The nanobody described here covered a patch of the bacterial transcriptional regulator BolA made up of one helix face, the edge of an adjoining sheet and nearby loops. All structures and binding outcomes below were predicted by computation, and none was measured in an assay.

Target sequence: MTVQQEIQQELACAFAPQLLEVVNESHQHSVPANSETHFKVVLVSERFEGQRKVARHQQVYAVLADQLAGPVHALALHTYTGAEWQARQQAAPASPACHGGSNAAQG

Starting binder: QLQLVESGGGLVQAGGSMRLSCAASGSVTNTPAGWHRQAPGKQRELVAAIDGDDPDYDDSVKGRFTISRDNTKNTVYLQMNSLKVEDTAVYYCARTVREEGYERLYWGQGTQVTVSS

In silico complex, binder last:
């Protein structure tokens, strides 16, 4: 298995996530080709309920202790409960919608 | 490079108390920290974590263990009271440093805690 696949398997087993995204981002860094050293992780799990972000991240580190002791140097972690994830996706878009479409003053 | 040095471990009777310390060398004041433990044949598990003044605890240690920090000494502590034989493990300090949008994790070498009946 690749390191990416190991991370996916370990996190799926440990957190039973509603959503799990694991992306190898090593190519953005000065490392050899095909390296597996830098990963982005998006992890949505009800097991994070009642926990602050640092505790969630520390639990991920404990689960991935073997990979972090080996090839993985750094993680970009994004951890959510289901409710937090849903609220994030329902947030209003930042872009204003009204400037280009129906302004009668431009005429 | 960050170095973490754990101290304070050893042998203690069940019901006793012990305080672990994790001193960081380098510039990592006020970074998130955690204490983990690993018993023989088991996976490493989070015991307690702290961010600023906000602690979180595993249910198995709530009410018995207290995590704290002294930013002037760049040190994180774990006060362990009412120790049980099942608390026997190697205890590891972990701290993170944010670099380029990533969190880089550093572990200490571990300190043995043995709780005898």
């Amino acid at each position: 298995m690749t390191v990416q696949q190991e991370i996916q398997q370990e996190l799926a087993c440990a957190f039973a996530p509603q959503l799990l995204e694991v992306v190898n981002e090593s190519h953005q860094h000065s490392v050899p080709a095909n390296s597996e050293t830098h990963f982005k992780v998006v992890l949505v799990s009800e097991r994070f309920e009642g926990q602050r972000k640092v505790a969630r991240h520390q639990q991920v580190y404990a689960v991935l202790a073997d990979q972090l002791a080996g090839p993985v140097h750094a993680l970009a972690l994004h951890t959510y409960t289901g409710a937090e994830w849903q609220a994030r996706q329902q947030a209003a878009p930042a872009s204003p919608a009204c400037h280009g479409g129906s302004n009668a003053a431009q005429g | 490079q960050l170095q973490l040095v754990e101290s304070g471990g050893g042998l203690v009777q069940a019901g006793g108390s012990m305080r672990l310390s994790c001193a960081a060398s380098g510039s990592v004041t006020n970074t998130p920290a955690g204490w983990h433990r690993q018993a023989p044949g088991k996976q490493r598990e989070l015991v307690a974590a702290i961010d600023g003044d906000d602690p979180d605890y595993d249910d198995s240690v709530k009410g018995r263990f207290t995590i704290s920090r002294d930013n002037t000494k760049n040190t994180v502590y774990l006060q362990m009271n009412s120790l049980k034989v099942e608390d026997t493990a190697v205890y590891y300090c972990a701290r993170t440093v944010r670099e380029e949008g990533y969190e880089r994790l550093y572990w200490g070498q571990g300190t043995q805690v043995t709780v005898s009946s």

Residues are numbered sequentially along each chain, not by an antibody scheme. At the start, the binder's CDR1, CDR2 and framework lay along the target helix bearing V54, A55, Q58 and Y61, while CDR3 reached the strand around target L75. Each step made substitutions in the incumbent, the best binder so far, and these were carried forward only if the variant scored above it.

## Step 1: G34→Q

G34, in CDR1, grazed target Q58. With glutamine in its place, the modelled interaction got much weaker. The variant could not be placed reliably on BolA, which suggested little room for a long side chain against the helix.

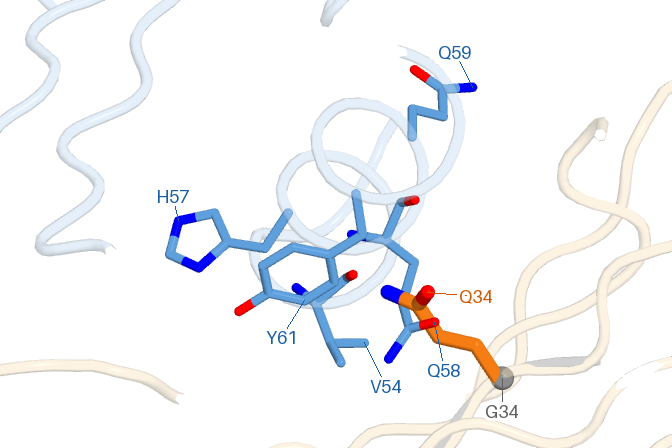
G34→Q is overlaid on the incumbent's pose near target Q58 and Y61, with the old side chain gray, the new one orange and target residues blue. These views use one predicted model apiece and draw its polar contacts as dashes; some don't hold up in repeat predictions, and the text doesn't count them.

## Step 2: A49→K + R104→S

A49, in CDR2, rested against target V54 and A55, and R104, in CDR3, brushed target H73. The pair scored far below the incumbent and gave no dependable binding geometry. Lysine may have crowded a small nonpolar contact, although its effect was not isolated.

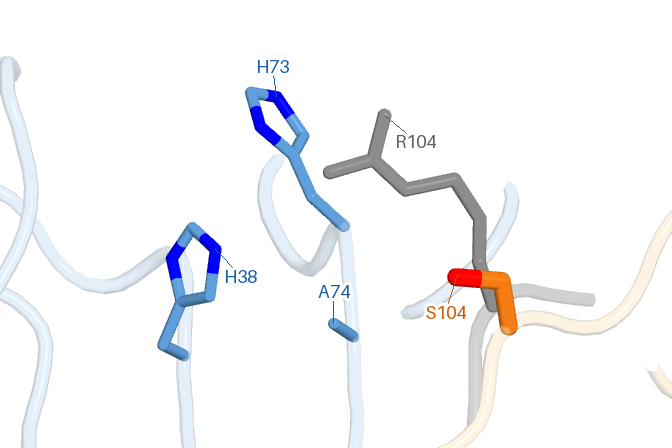
R104→S is overlaid on the incumbent's pose near target H73 and A74.

## Step 3: R104→H

R104, with its marginal contact to target H73, was replaced alone. Predicted binding was essentially unchanged. Histidine lay against target A74, while binder E103 and L105 gained packing with target H57 and L68, respectively. These added contacts brought no evident benefit.

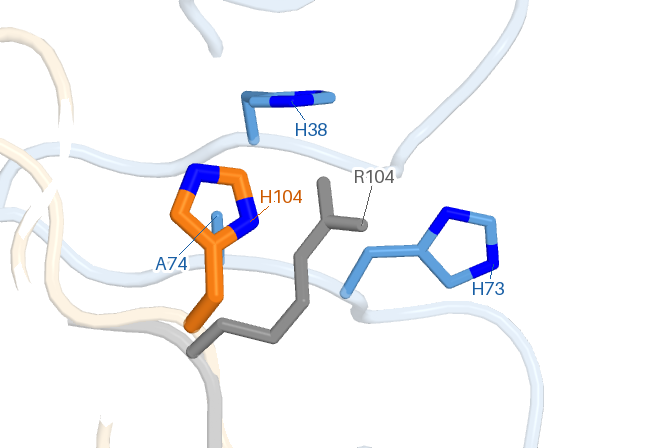
R104→H is shown with target H38, H73 and A74.

## Step 4: G34→R

Arginine replaced the glycine beside target Q58. This was predicted to weaken binding greatly, and no reliable complex emerged. As with glutamine, the likely difficulty was bulk where the binder closely approached the helix.

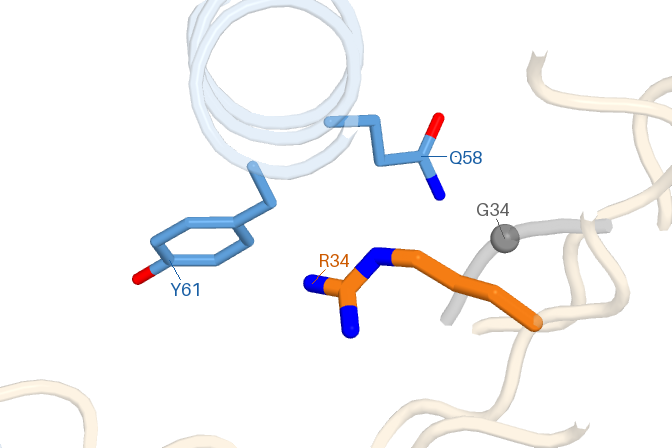
G34→R is shown with target Q58 and Y61.

## Step 5: Y102→R + E103→N

In CDR3, Y102 hydrogen-bonded to target E25 and H29 and nestled among H29, H38 and A74 to A76. Binder E103 hydrogen-bonded to target H57 and Y61 and paired its backbone with that of L75. The variant scored below the incumbent.

Arginine engaged only target H73. Asparagine touched target Y61, but its backbone bond moved to H73. Elsewhere, binder D56 gained a hydrogen bond to the target R52 backbone, and binder P32 lost target V54. The shifted contacts probably did not compensate for the lost aromatic packing and polar network.

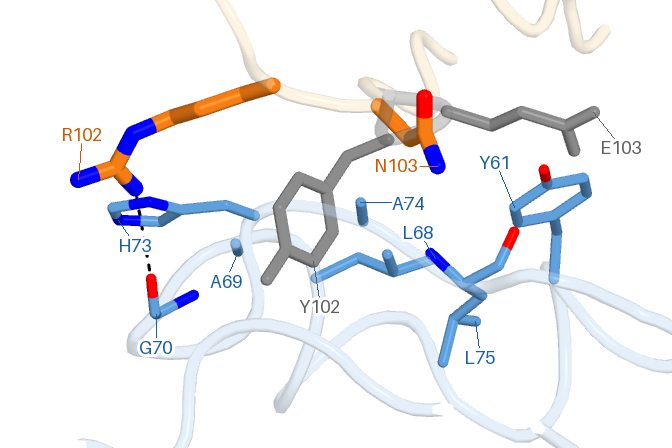
Y102→R + E103→N is shown near target Y61, H73 and L75, with the incumbent overlaid on the new pose.

## Step 6: D56→R + Y102→K

D56, in CDR2, lay against target R52 and A55, and Y102 bridged target H29 and the strand. The modelled interaction became far weaker, with no trustworthy placement. Repulsion from target R52 and loss of the aromatic ring were both plausible causes.

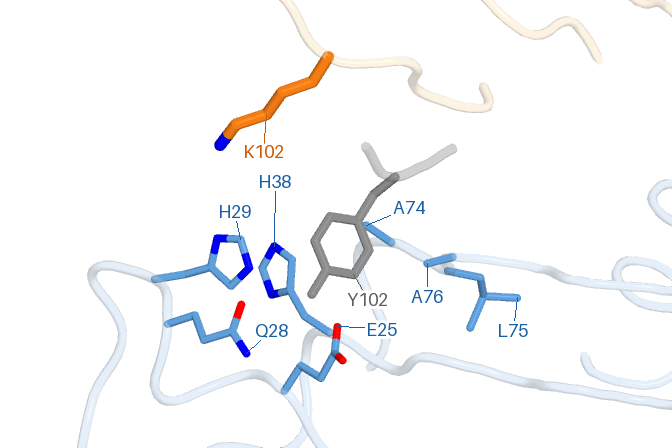
Y102→K is overlaid on the incumbent's pose near target E25, H29 and H38.

## Step 7: T96→V + E100→D

Within CDR3, T96 leaned on target Y61 and E100 skimmed target H29. The variant scored about level with the incumbent. Valine, similar in shape to threonine, kept the Y61 contact, and the shorter aspartate made no persistent contact, so little seemed to be gained or lost.

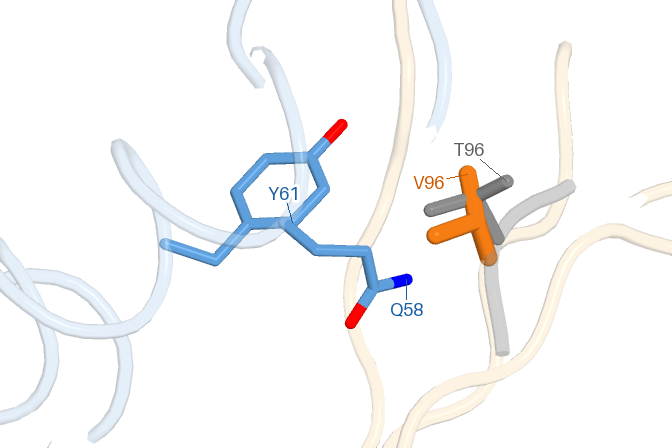
T96→V is shown with target Q58 and Y61.

## Step 8: D51→E + E100→D

D51, in CDR2, touched target V54, while E100 only just reached target H29. The modelled interaction stayed much the same. Glutamate still met V54, which offered no charge for a longer acid to pair with, and D100 again had no stable partner.

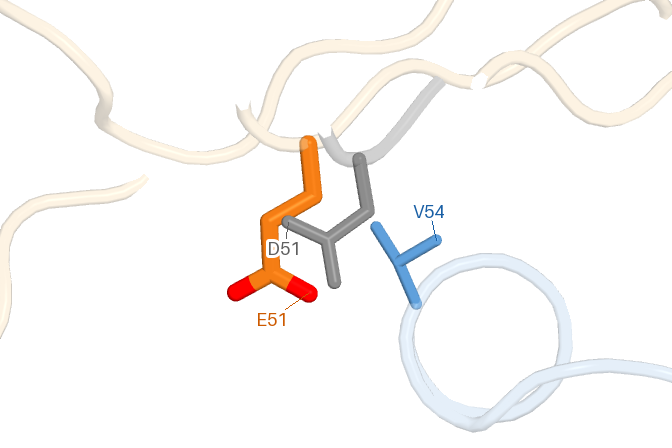
D51→E is shown with target V54.

## Step 9: A33→N

A33, in CDR1, made glancing contact with target V54 and Q58. The substitution had no appreciable effect on predicted binding. Asparagine merely grazed Q58, and a new hydrogen bond from binder T96 to that residue apparently added little.

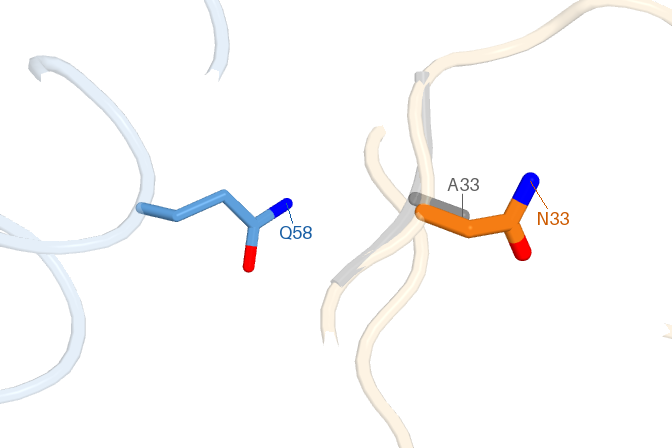
A33→N is shown with target Q58.

## Step 10: D56→E

D56 sat against target R52 and A55 without forming a salt bridge. Lengthening it by one methylene was predicted to strengthen binding, and the variant became the incumbent. Glutamate kept both contacts, reached target Q51, and formed a salt bridge with R52 as well as a hydrogen bond to its backbone. The extra reach probably positioned the same negative charge better against the arginine.

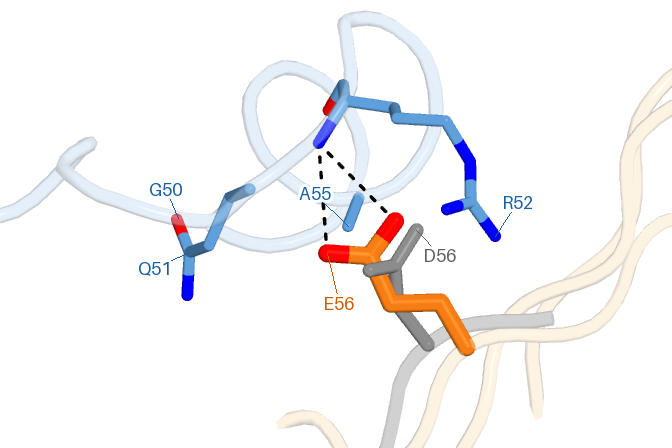
D56→E is shown with target Q51, R52 and A55.

## Step 11: E56→R

Arginine replaced the glutamate now paired with target R52. The variant scored far below the new incumbent, and its position on BolA was uncertain. Reversing the charge presumably turned an attraction into a repulsion.

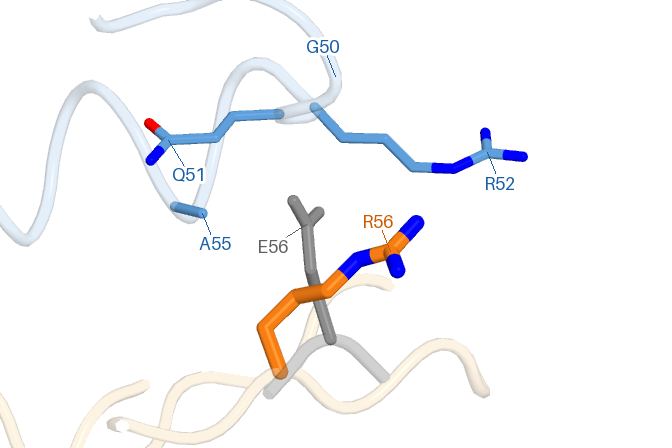
E56→R is shown with target Q51, R52 and A55.

## Step 12: A49→K + G101→A

A49 contacted target A55, and G101, in CDR3, lightly touched target A76. Together the substitutions were predicted to weaken binding severely, leaving no credible arrangement. A second poor result with K49 was consistent with crowding at the helix, though losing a flexible glycine could also have mattered.

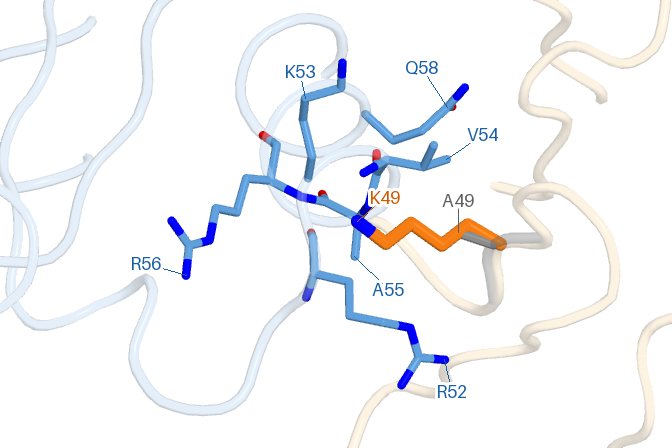
A49→K is overlaid on the incumbent's pose near target V54 and A55.

## Step 13: E56→K

E56, which contacted target Q51, R52 and A55, became lysine. The modelled interaction got much weaker, and the complex was poorly defined. Lysine thus behaved like arginine, supporting the inference that positive charge was unfavorable beside target R52.

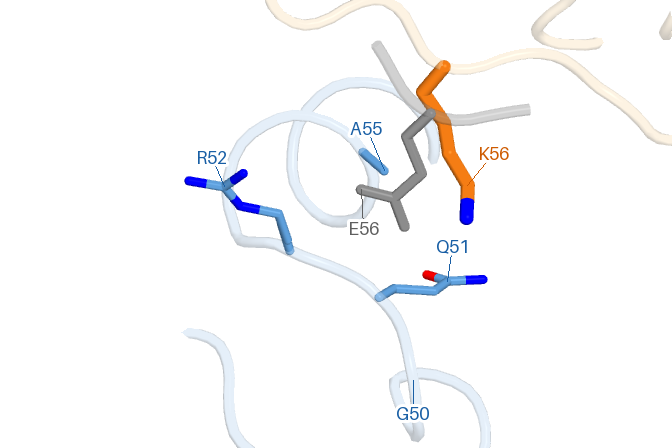
E56→K is shown with target Q51, R52 and A55.

## Step 14: P32→L + Y102→D

P32, in CDR1, rested on target V54, and Y102 hydrogen-bonded to target E25 and H29. This variant scored far below the incumbent and lacked a convincing orientation. Aspartate may have sacrificed ring packing and repelled target E25, while removing proline may have loosened CDR1.

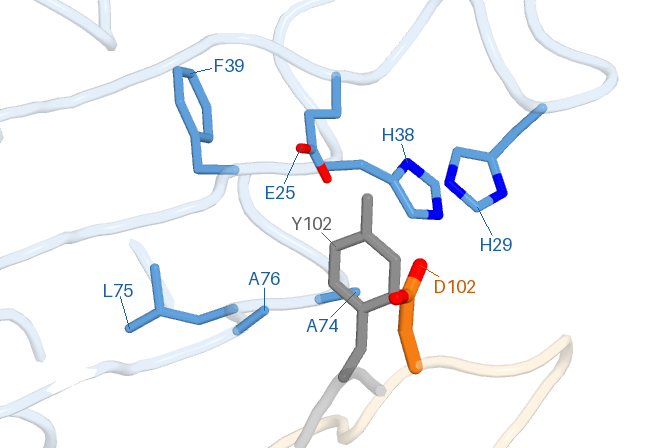
Y102→D is shown with target E25, H29 and H38.

## Step 15: E56→H + T96→R

E56 supplied a salt bridge to target R52, and T96 lay against target Y61. A large weakening of binding was predicted, with no reliable contacts to inspect. Either loss of the acid or a bulky arginine beside Y61 could have been responsible.

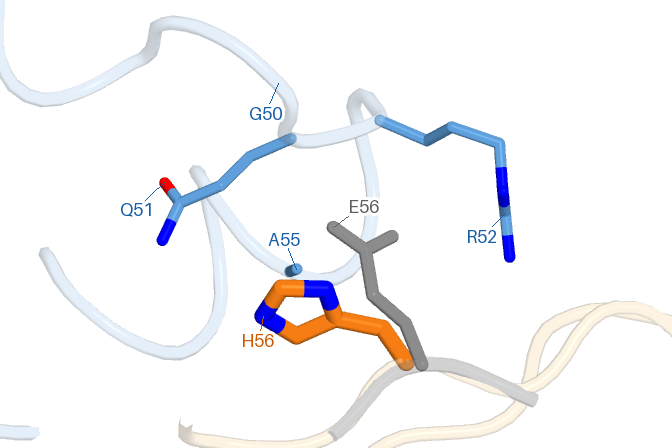
E56→H is overlaid on the incumbent's pose near target R52 and A55.

## Step 16: E56→W + E103→Y

Aromatic residues replaced two glutamates, E56 at target R52 and E103 at target H57 and Y61. The modelled interaction got weaker. Tryptophan touched only target A55, while tyrosine lay against target H57 and kept the backbone bond to L75 but lost both side-chain hydrogen bonds. Binder L105 and W107 gained contacts with target L68 and A65, respectively, and binder A49 lost A55. Added packing apparently could not replace the acids' polar bonds.

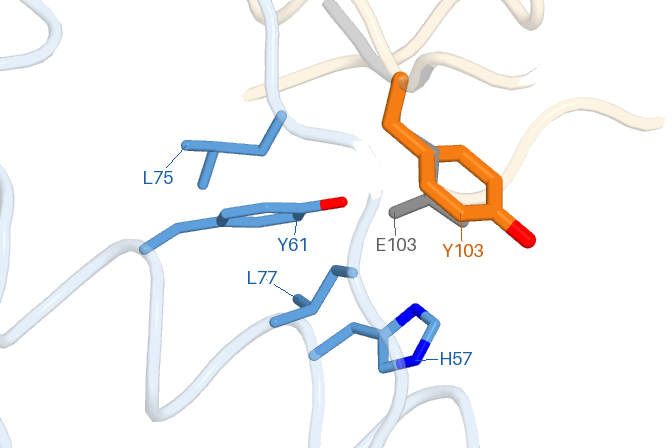
E103→Y is shown with target H57, Y61 and L75.

## Step 17: E100→D + L105→V

In the incumbent's CDR3, E100 had no lasting target contact and L105 rested on target Y61. The variant scored above the incumbent, and both substitutions were retained. D100 remained unengaged, whereas valine touched both target Y61 and L68. The compact, branched side chain may have fitted this hydrophobic patch better, but neither substitution was tested alone.

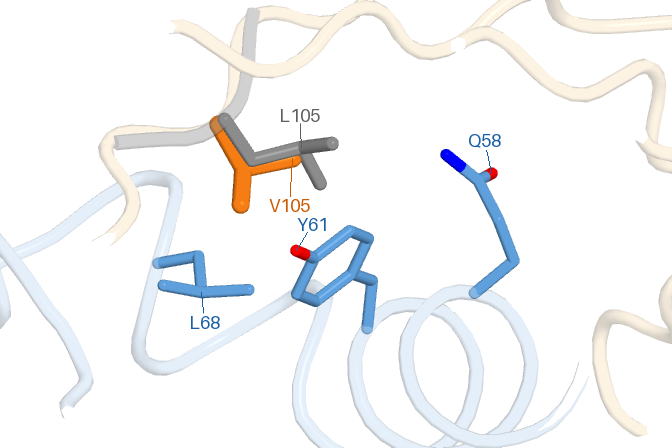
L105→V is shown with target Q58, Y61 and L68.

## Resulting design and target preferences

The best design overall carried D56→E + E100→D + L105→V. It scored far above the starting binder, and its interface was predicted with confidence.

Final binder: QLQLVESGGGLVQAGGSMRLSCAASGSVTNTPAGWHRQAPGKQRELVAAIDGDDPEYDDSVKGRFTISRDNTKNTVYLQMNSLKVEDTAVYYCARTVREDGYERVYWGQGTQVTVSS

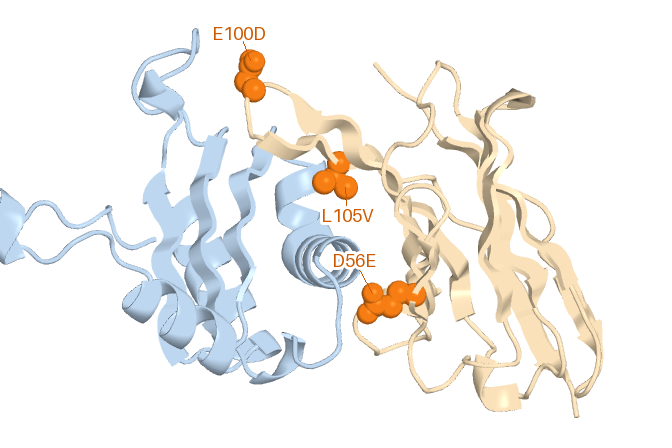
The whole final complex is shown with BolA pale blue, the binder pale orange and side chains that differ from the start as orange spheres.

The predictions favored an acid at binder position 56 to pair with target R52, with glutamate preferred to aspartate. Binder D54 also formed a salt bridge to that arginine in the final model. In CDR3, they favored keeping aromatic Y102 by target E25 and H29, and acidic E103 by target H57 and Y61, although both were changed only in paired substitutions. Binder T96, V105 and W107 covered target Y61, with compact side chains at 96 and 105 appearing suitable. Framework H36 and L46, never varied, lay against the helix around target Q58.

Predicted binding suffered from positive charge at binder position 56 and long side chains at 34. On the less direct evidence of paired substitutions, the predictions also favored keeping binder position 49 small, avoiding arginine at 96 and avoiding charged replacements for Y102.